Improving a nanobody against an aminoglycoside phosphotransferase domain-containing protein

The most distinctive residue of this site is a proline at the start of a helix, a small nonpolar knob on a surface rich in charges. It belongs to the target, an aminoglycoside phosphotransferase domain-containing protein, and the binder is a nanobody.

Target sequence: MERWLRLAGDAIDPADAAYLRERRDGFAAAAAALTPQLPPGPIHGDALPRNVHVGPGGPVLVDLETFSADLREHDLVVMALSRDRYGLPAEAYDAFTTTYGWDVREWTGAAVLRGARETASCAWVAQHAPSNPKALTEFERRVASLRDGDETVRWYPF

Starting nanobody: QWQLVESGGGLVQAGGSLRLSCTASGRIARINTMGWYRQTAGNEREWVAFINRRGIARYADSVKGRFTISRDNAKNTVYLQMNSLKPEDTAVYYCARYDASDDLDEVAEYWGQGTPVTVSS

Modelled complex:
């Protein structure tokens, strides 16, 4: 996400850029303490990749958005976020969790991964702000929703 | 009720100056961006300059250093000071506003009627 903030440059409020960097650092630190969790059952087993572990396997804490493809909980959190922010219907989410056999929202670490993903999604929109006033306005809505702690504000897919 | 009222267009000689203004009426979202597009005959509208509520401004490369955007939040008015005007600046200038609301999925988009600017050589 640092590249996207650099591309945004002075088109965004420097206080918002600082806020997103503070969020990134906070969630990276929290992610270092996570223990991956899979629900018990026949569909789950030991399938969780070992690189999901924060410990000896990899530097998850610093490059969480870069390592997101290696963490199964990251993929599940993307689906949950799509329900809450991007208008995925609740029925479609329920069908997904029924097929998968676990709702990642039951795991306490989901909030940490969600926060990291939300932060990265703001930076993604920010890179378009220099040449797109609609993207700048959406960026400001997203940041305001995070500052207000409002998880119900819908985000326009960009 | 949420109209954008533009003024300040007209005819000016090359090297001259104009000041456009645009006043928003109606309900105003706390997150908004206002500014200007322009359109020449036979072409798509092009981005000119925009400013957010906090005063952060951006300019198209073609107008940097010649145009200055500013806003008066108390009057809900955005201004475009156009200096060192060139014949290439001849266009219809459209005020635009983007509002973000917590209760809408999309950024709302509002347009003025357009104000013609002609720069004679």

Numbering runs sequentially along each chain and follows no antibody scheme. All structures and binding effects here come from computation rather than experiment, so they may be mistaken.

The proline is target P133, and its helix continues through K134, T137, E140 and R141. All three binder CDRs touch this helix. CDR2 also reaches the target's acidic D10 and D13, while CDR3 extends to its R154 and Y156. Every mutation is in the binder, and each mutant is built on and compared with the baseline, meaning the best design so far.

1. The first mutant combines R to S at position 30 in CDR1 with L to W at position 104 in CDR3. R30 forms a salt bridge with target D148, and the L104 backbone hydrogen-bonds to target R141. The modelled interface improves, and this becomes the baseline. S30 has no steady partner and W104 only grazes R141, so the contacts don't explain the gain.

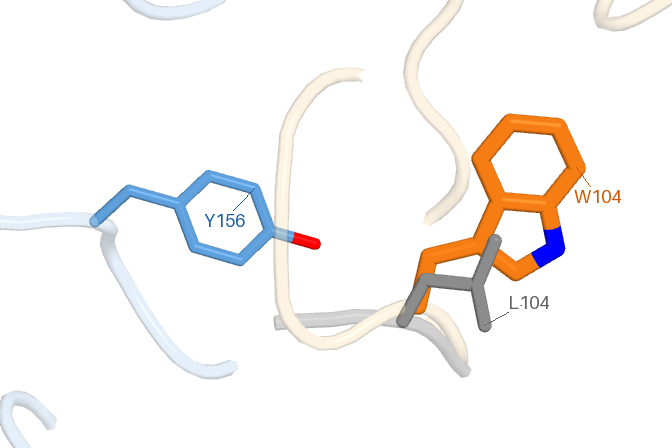
L to W at position 104 near target Y156, with the old side chain gray, the new one orange and the target blue. Each close-up shows one of several predicted models, with close polar atoms joined by dashes; the discussion ignores those that don't recur across predictions.

2. Next is N to Y at position 52 in CDR2, where the asparagine hydrogen-bonds to and rests against target E140. This is predicted to be strongly deleterious, so N52 stays. No reliable binding pose emerges, possibly because a bulky ring cannot fit where the small amide sits.

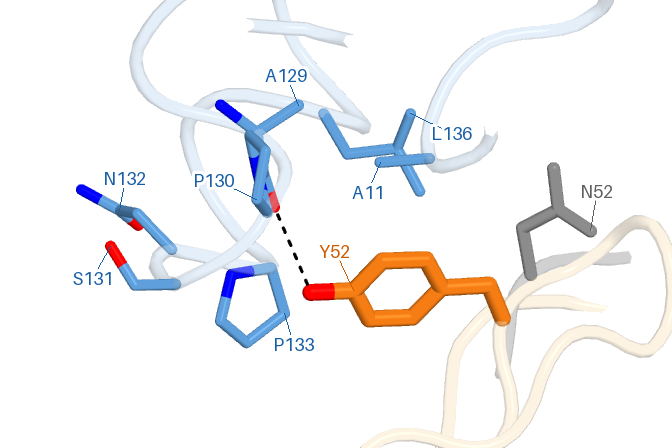
N to Y at position 52, with target residues including A11, P133 and L136.

3. Y to W at position 98 changes a CDR3 ring that lies against target P133, K134 and T137. The mutation is predicted to be beneficial and is carried forward. W98 touches the same residues, and binder framework residue Y37 now meets P133 too. The broader indole probably covers this end of the helix more fully.

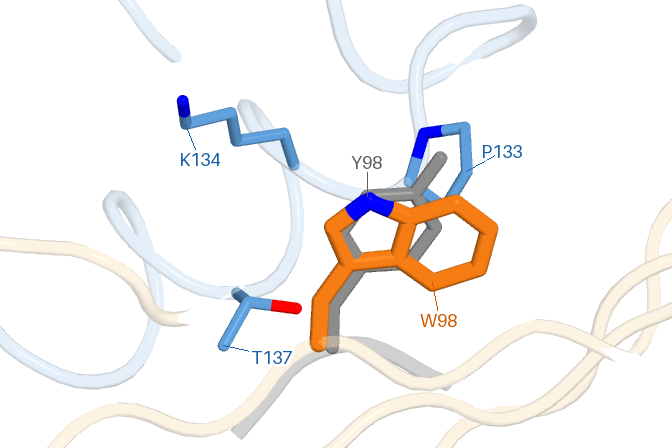
Y to W at position 98, with target P133, K134 and T137.

4. T to V at position 33 in CDR1 comes with W back to Y at position 98. T33 touches target P133 and hydrogen-bonds to T137, while W98 covers both of those and K134. The modelled interface deteriorates, and neither mutation is kept. V33 meets target L136 and T137, and Y98 keeps the tryptophan's partners, but binder Y37 leaves P133, and binder W47 and F50 leave target S131. Given mutant 3, the reversion is a plausible cause.

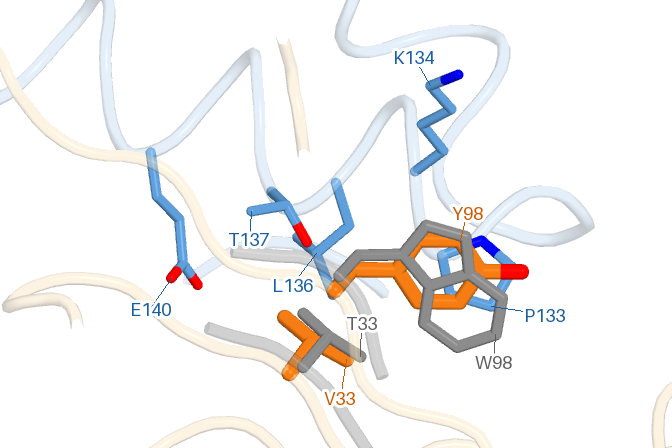
W to Y at position 98 and T to V at position 33, with target P133, K134, L136 and T137.

5. This mutant pairs I to T at position 31 in CDR1 with D to E at position 102 in CDR3. I31 leans on target E140 and R141, and D102 touches target V153 near the like-charged D150. The pair is predicted to be deleterious and is dropped. T31 adds target T137 to the old contacts, E102 still faces D150, and binder Y37 loses P133. Reduced nonpolar surface at 31 may matter, though neither mutation is isolated.

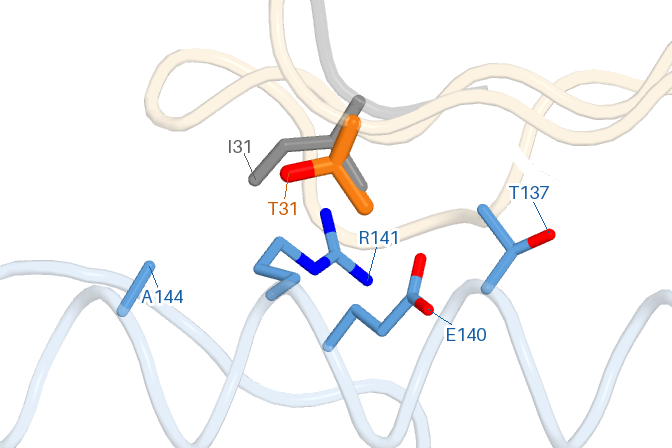
I to T at position 31, with target T137, E140, R141 and A144.

6. T to Y at position 33 and N to R at position 52 replace the residues that hydrogen-bond to target T137 and E140, respectively. The modelled interface deteriorates sharply, leaving the baseline unchanged. The nanobody cannot be placed with confidence. Arginine might seem a match for E140, but two much larger side chains probably crowd the helix.

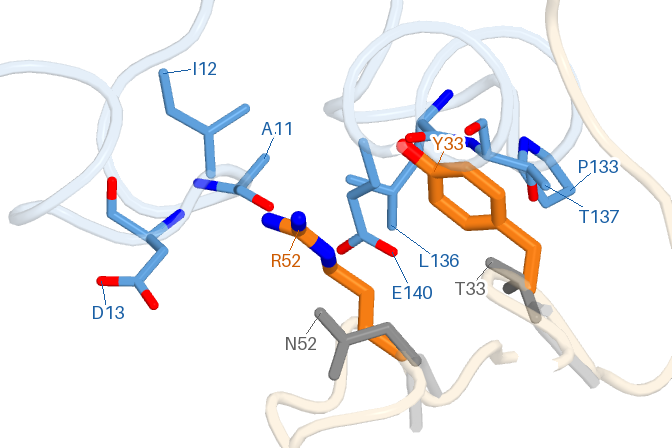
T to Y at position 33 and N to R at position 52, overlaid on the baseline pose near target P133, T137 and E140.

7. F to S at position 50 swaps out a CDR2 ring that contacts target S131, P133 and L136. The predicted effect is strongly deleterious, and F50 is retained. The mutant has no dependable pose, which suggests that a small polar serine cannot replace the nonpolar cover around the proline.

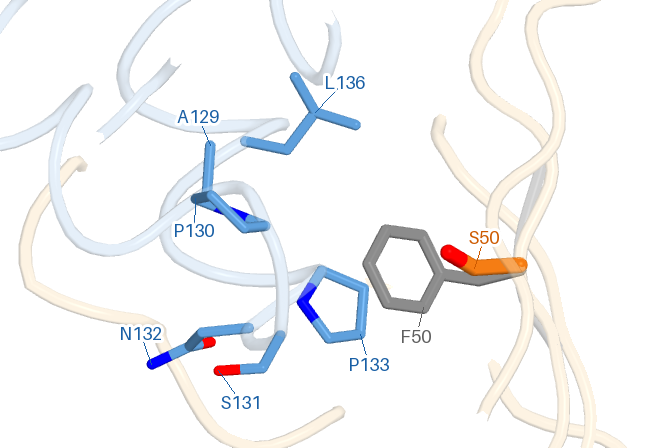
F to S at position 50, overlaid on the baseline pose near target S131, P133 and L136.

8. Here T to N at position 33 joins E to W at position 106 in CDR3. T33 contacts target P133 and T137, while E106 touches target Y156 and hydrogen-bonds through its backbone to R141. The modelled interface deteriorates badly, so both are discarded. With no trustworthy pose, the cause is unclear, although the added bulk at 106 is a candidate.

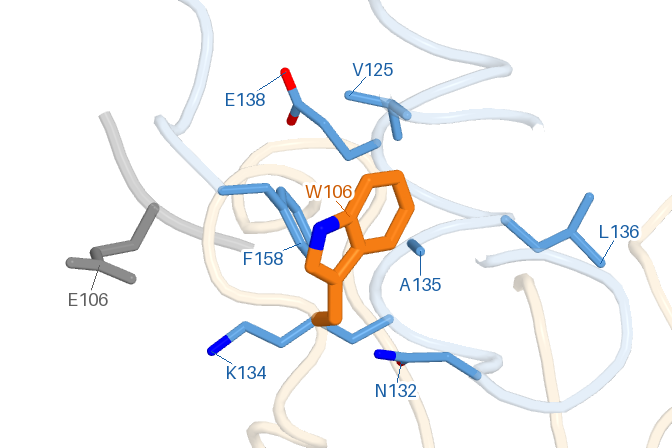
E to W at position 106, overlaid on the baseline pose near target K134, E138 and F158.

9. Within CDR3, D to Y at position 102 accompanies V to H at position 107. D102 sits by target D150 and V153, and V107 nestles against target K134, T137 and E138. Together they are predicted to be strongly deleterious, and the baseline stands. Y102 gains hydrogen bonds to target D148 and the backbone of A144 and S145, but H107 keeps only E138. Binder D105 loses its salt bridge to target R154, and binder E106 leaves Y156. The new bonds apparently cannot offset a loop that is less well seated.

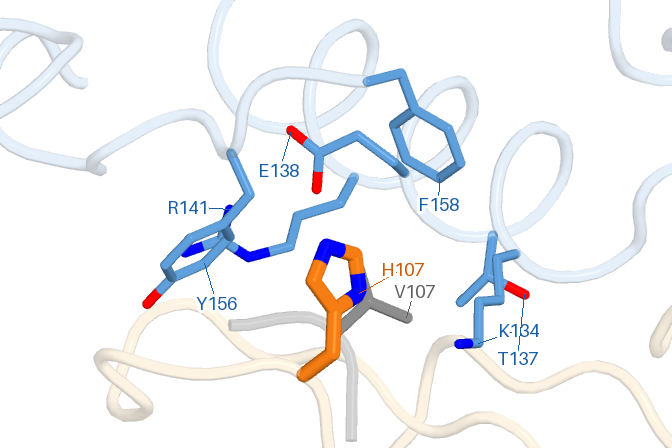
V to H at position 107, with target residues including K134, T137 and E138.

10. I to R at position 31 and V to Y at position 107 alter two aliphatic contacts, the first with target E140 and R141, the second with K134, T137 and E138. The modelled interface deteriorates severely, and neither is adopted. No convincing pose is found. Charge repulsion from R141 or crowding by the tyrosine could be responsible.

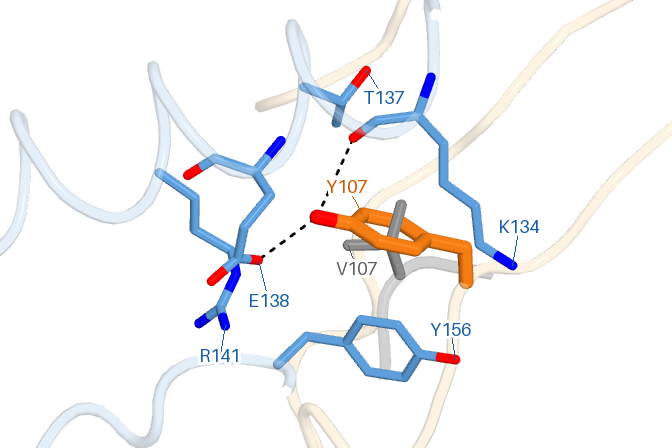
V to Y at position 107, with target K134, T137, E138, R141 and Y156.

11. F to M at position 50 is combined with V to W at position 107. F50 sits against target S131, P133 and L136, and V107 against K134, T137 and E138. This mutant is predicted to be highly deleterious and is set aside. Its pose is uncertain. All three mutants with a ring at 107 fare poorly, hinting at limited room, though each carries a second mutation.

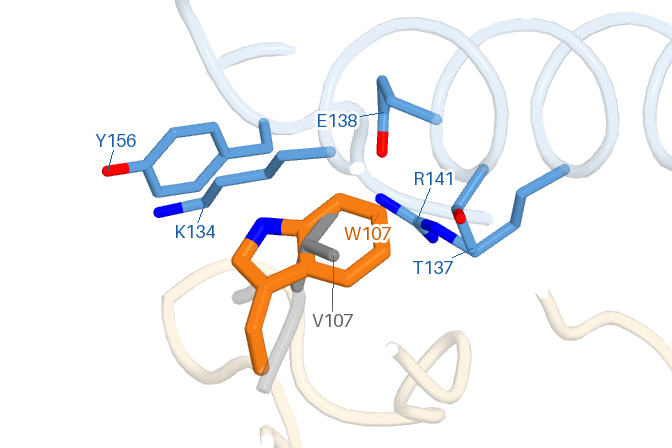
V to W at position 107, with target K134, T137, E138, R141 and Y156.

12. S back to R at position 30 replaces a serine with no lasting target contact. The reversion is predicted to be about neutral, so S30 remains. R30 only brushes target A144 and D148, and binder D102 now lies near the like-charged D148. By inference, the gain in mutant 1 comes mainly from W104.

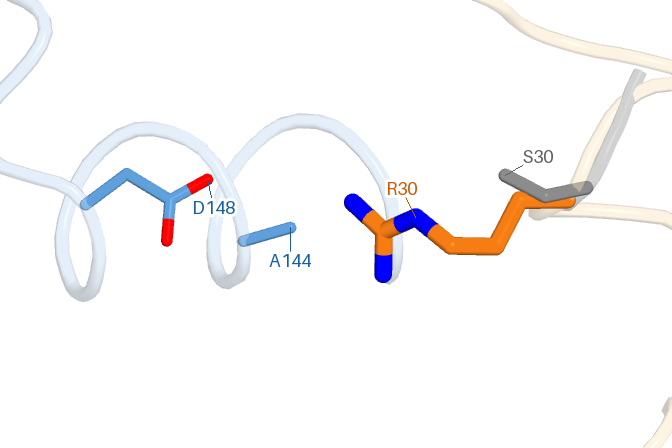
S to R at position 30, with target A144 and D148.

13. D to W at position 102 and V to Q at position 107 revisit the acid beside target D150 and V153, and the valine on K134, T137 and E138. The modelled interface deteriorates, and the baseline holds. W102 hardly reaches target R141, while Q107 hydrogen-bonds to the K134 backbone but gives up E138. Binder N52 and I56 pick up target L136 and I12, respectively, and binder D105 loses its salt bridge. A polar amide may fit position 107 less snugly than valine does.

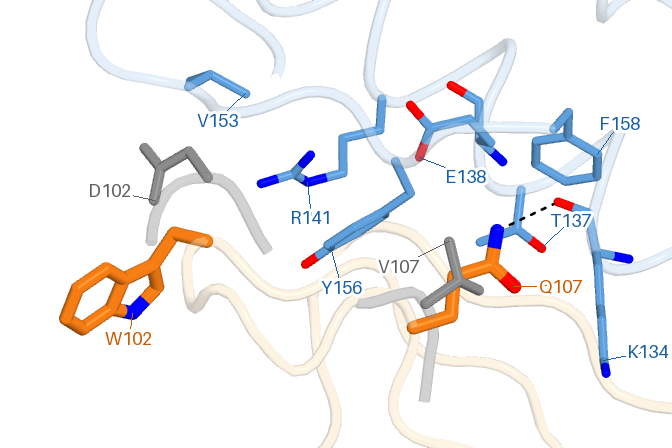
V to Q at position 107 and D to W at position 102, with target residues including K134, T137, R141 and V153.

14. T to V at position 33 now comes with V to I at position 107. T33 touches target P133 and hydrogen-bonds to T137, and V107 contacts K134, T137 and E138. The pair is predicted to be beneficial and becomes the baseline. V33 trades the hydrogen bond for nonpolar contact with target P133, L136 and T137. I107 keeps the valine's partners and adds target Y156 and F158, while binder D105 rests on R154 without the salt bridge. Closer aliphatic packing is the likely reason, but the credit cannot be divided.

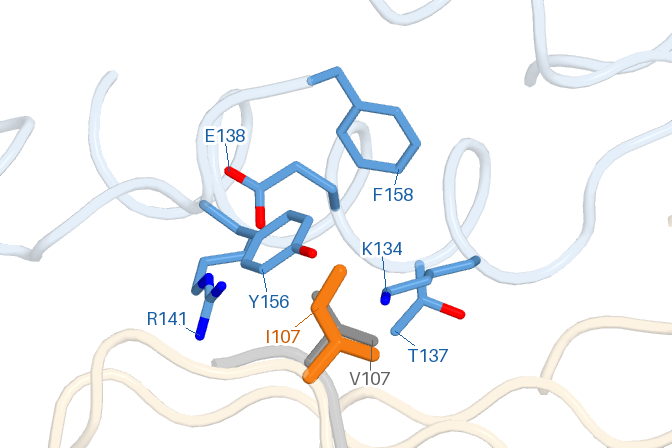
V to I at position 107, with target residues including K134, E138, Y156 and F158.

15. W to L at position 98 is paired with D to E at position 105 in CDR3. W98 covers target P133, K134 and T137, and D105 touches target R154. The predicted effect is deleterious, so neither is kept. L98 has the same partners, and E105 adds a salt bridge to R154 and a backbone hydrogen bond to target R141. Binder E109 pairs with K134, and binder W47 bonds to the target S131 backbone. However, binder V33 and Y37 lose P133, and I107 loses target F158. The lost packing seems to outweigh the polar gains.

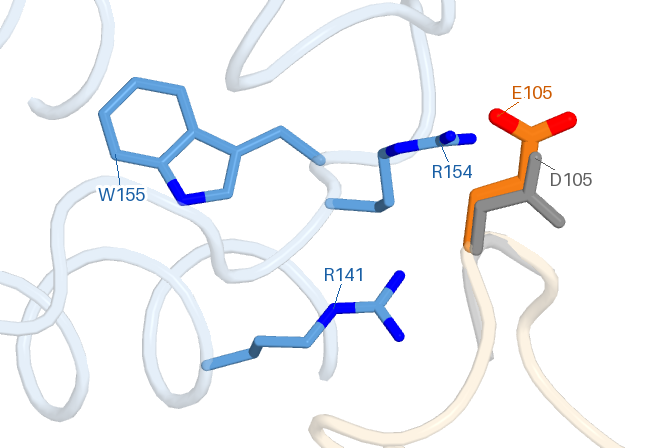
D to E at position 105, with target R141, R154 and W155.

The best design overall is mutant 14, predicted to be far better than the start. It carries S30, V33, W98, W104 and I107.

Final nanobody: QWQLVESGGGLVQAGGSLRLSCTASGRIASINVMGWYRQTAGNEREWVAFINRRGIARYADSVKGRFTISRDNAKNTVYLQMNSLKPEDTAVYYCARWDASDDWDEIAEYWGQGTPVTVSS

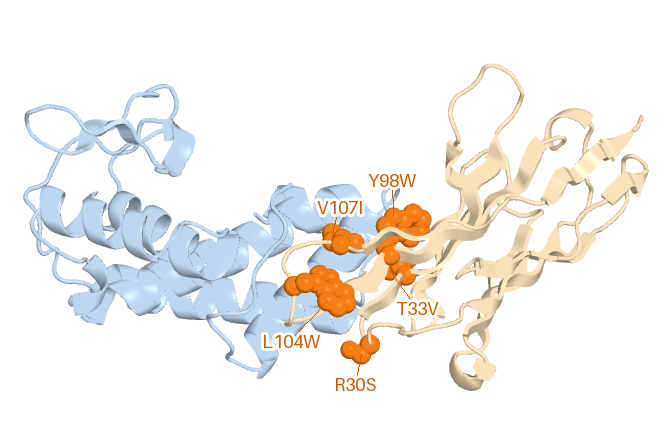
The final complex, with the target pale blue, the binder pale orange and the mutated side chains as orange spheres.

So what does this target want? The predictions favor close nonpolar cover around target P133 and along its helix. The binder supplies that with tryptophan at 98 and phenylalanine at 50, helped by framework Y37 and W47. Branched aliphatic residues complete the surface: isoleucine at 31, and the pair of valine at 33 and isoleucine at 107. Tryptophan also appears favored at 104, for unclear reasons, while 30 accepts serine or arginine.

Around this core, the favored design keeps a small N52 hydrogen-bonded to target E140, and CDR3 backbone bonds to target R141. Binder R54 and R58 pair with the acids around target D10 and D13, although neither is varied here.

The predictions argue against shrinking the rings at 50 or 98 and against bulk at 52. With less certainty, since the mutations come in pairs, they also disfavor rings or polar groups at 107. Extra hydrogen bonds and salt bridges are not expected to help when they cost packing on the helix.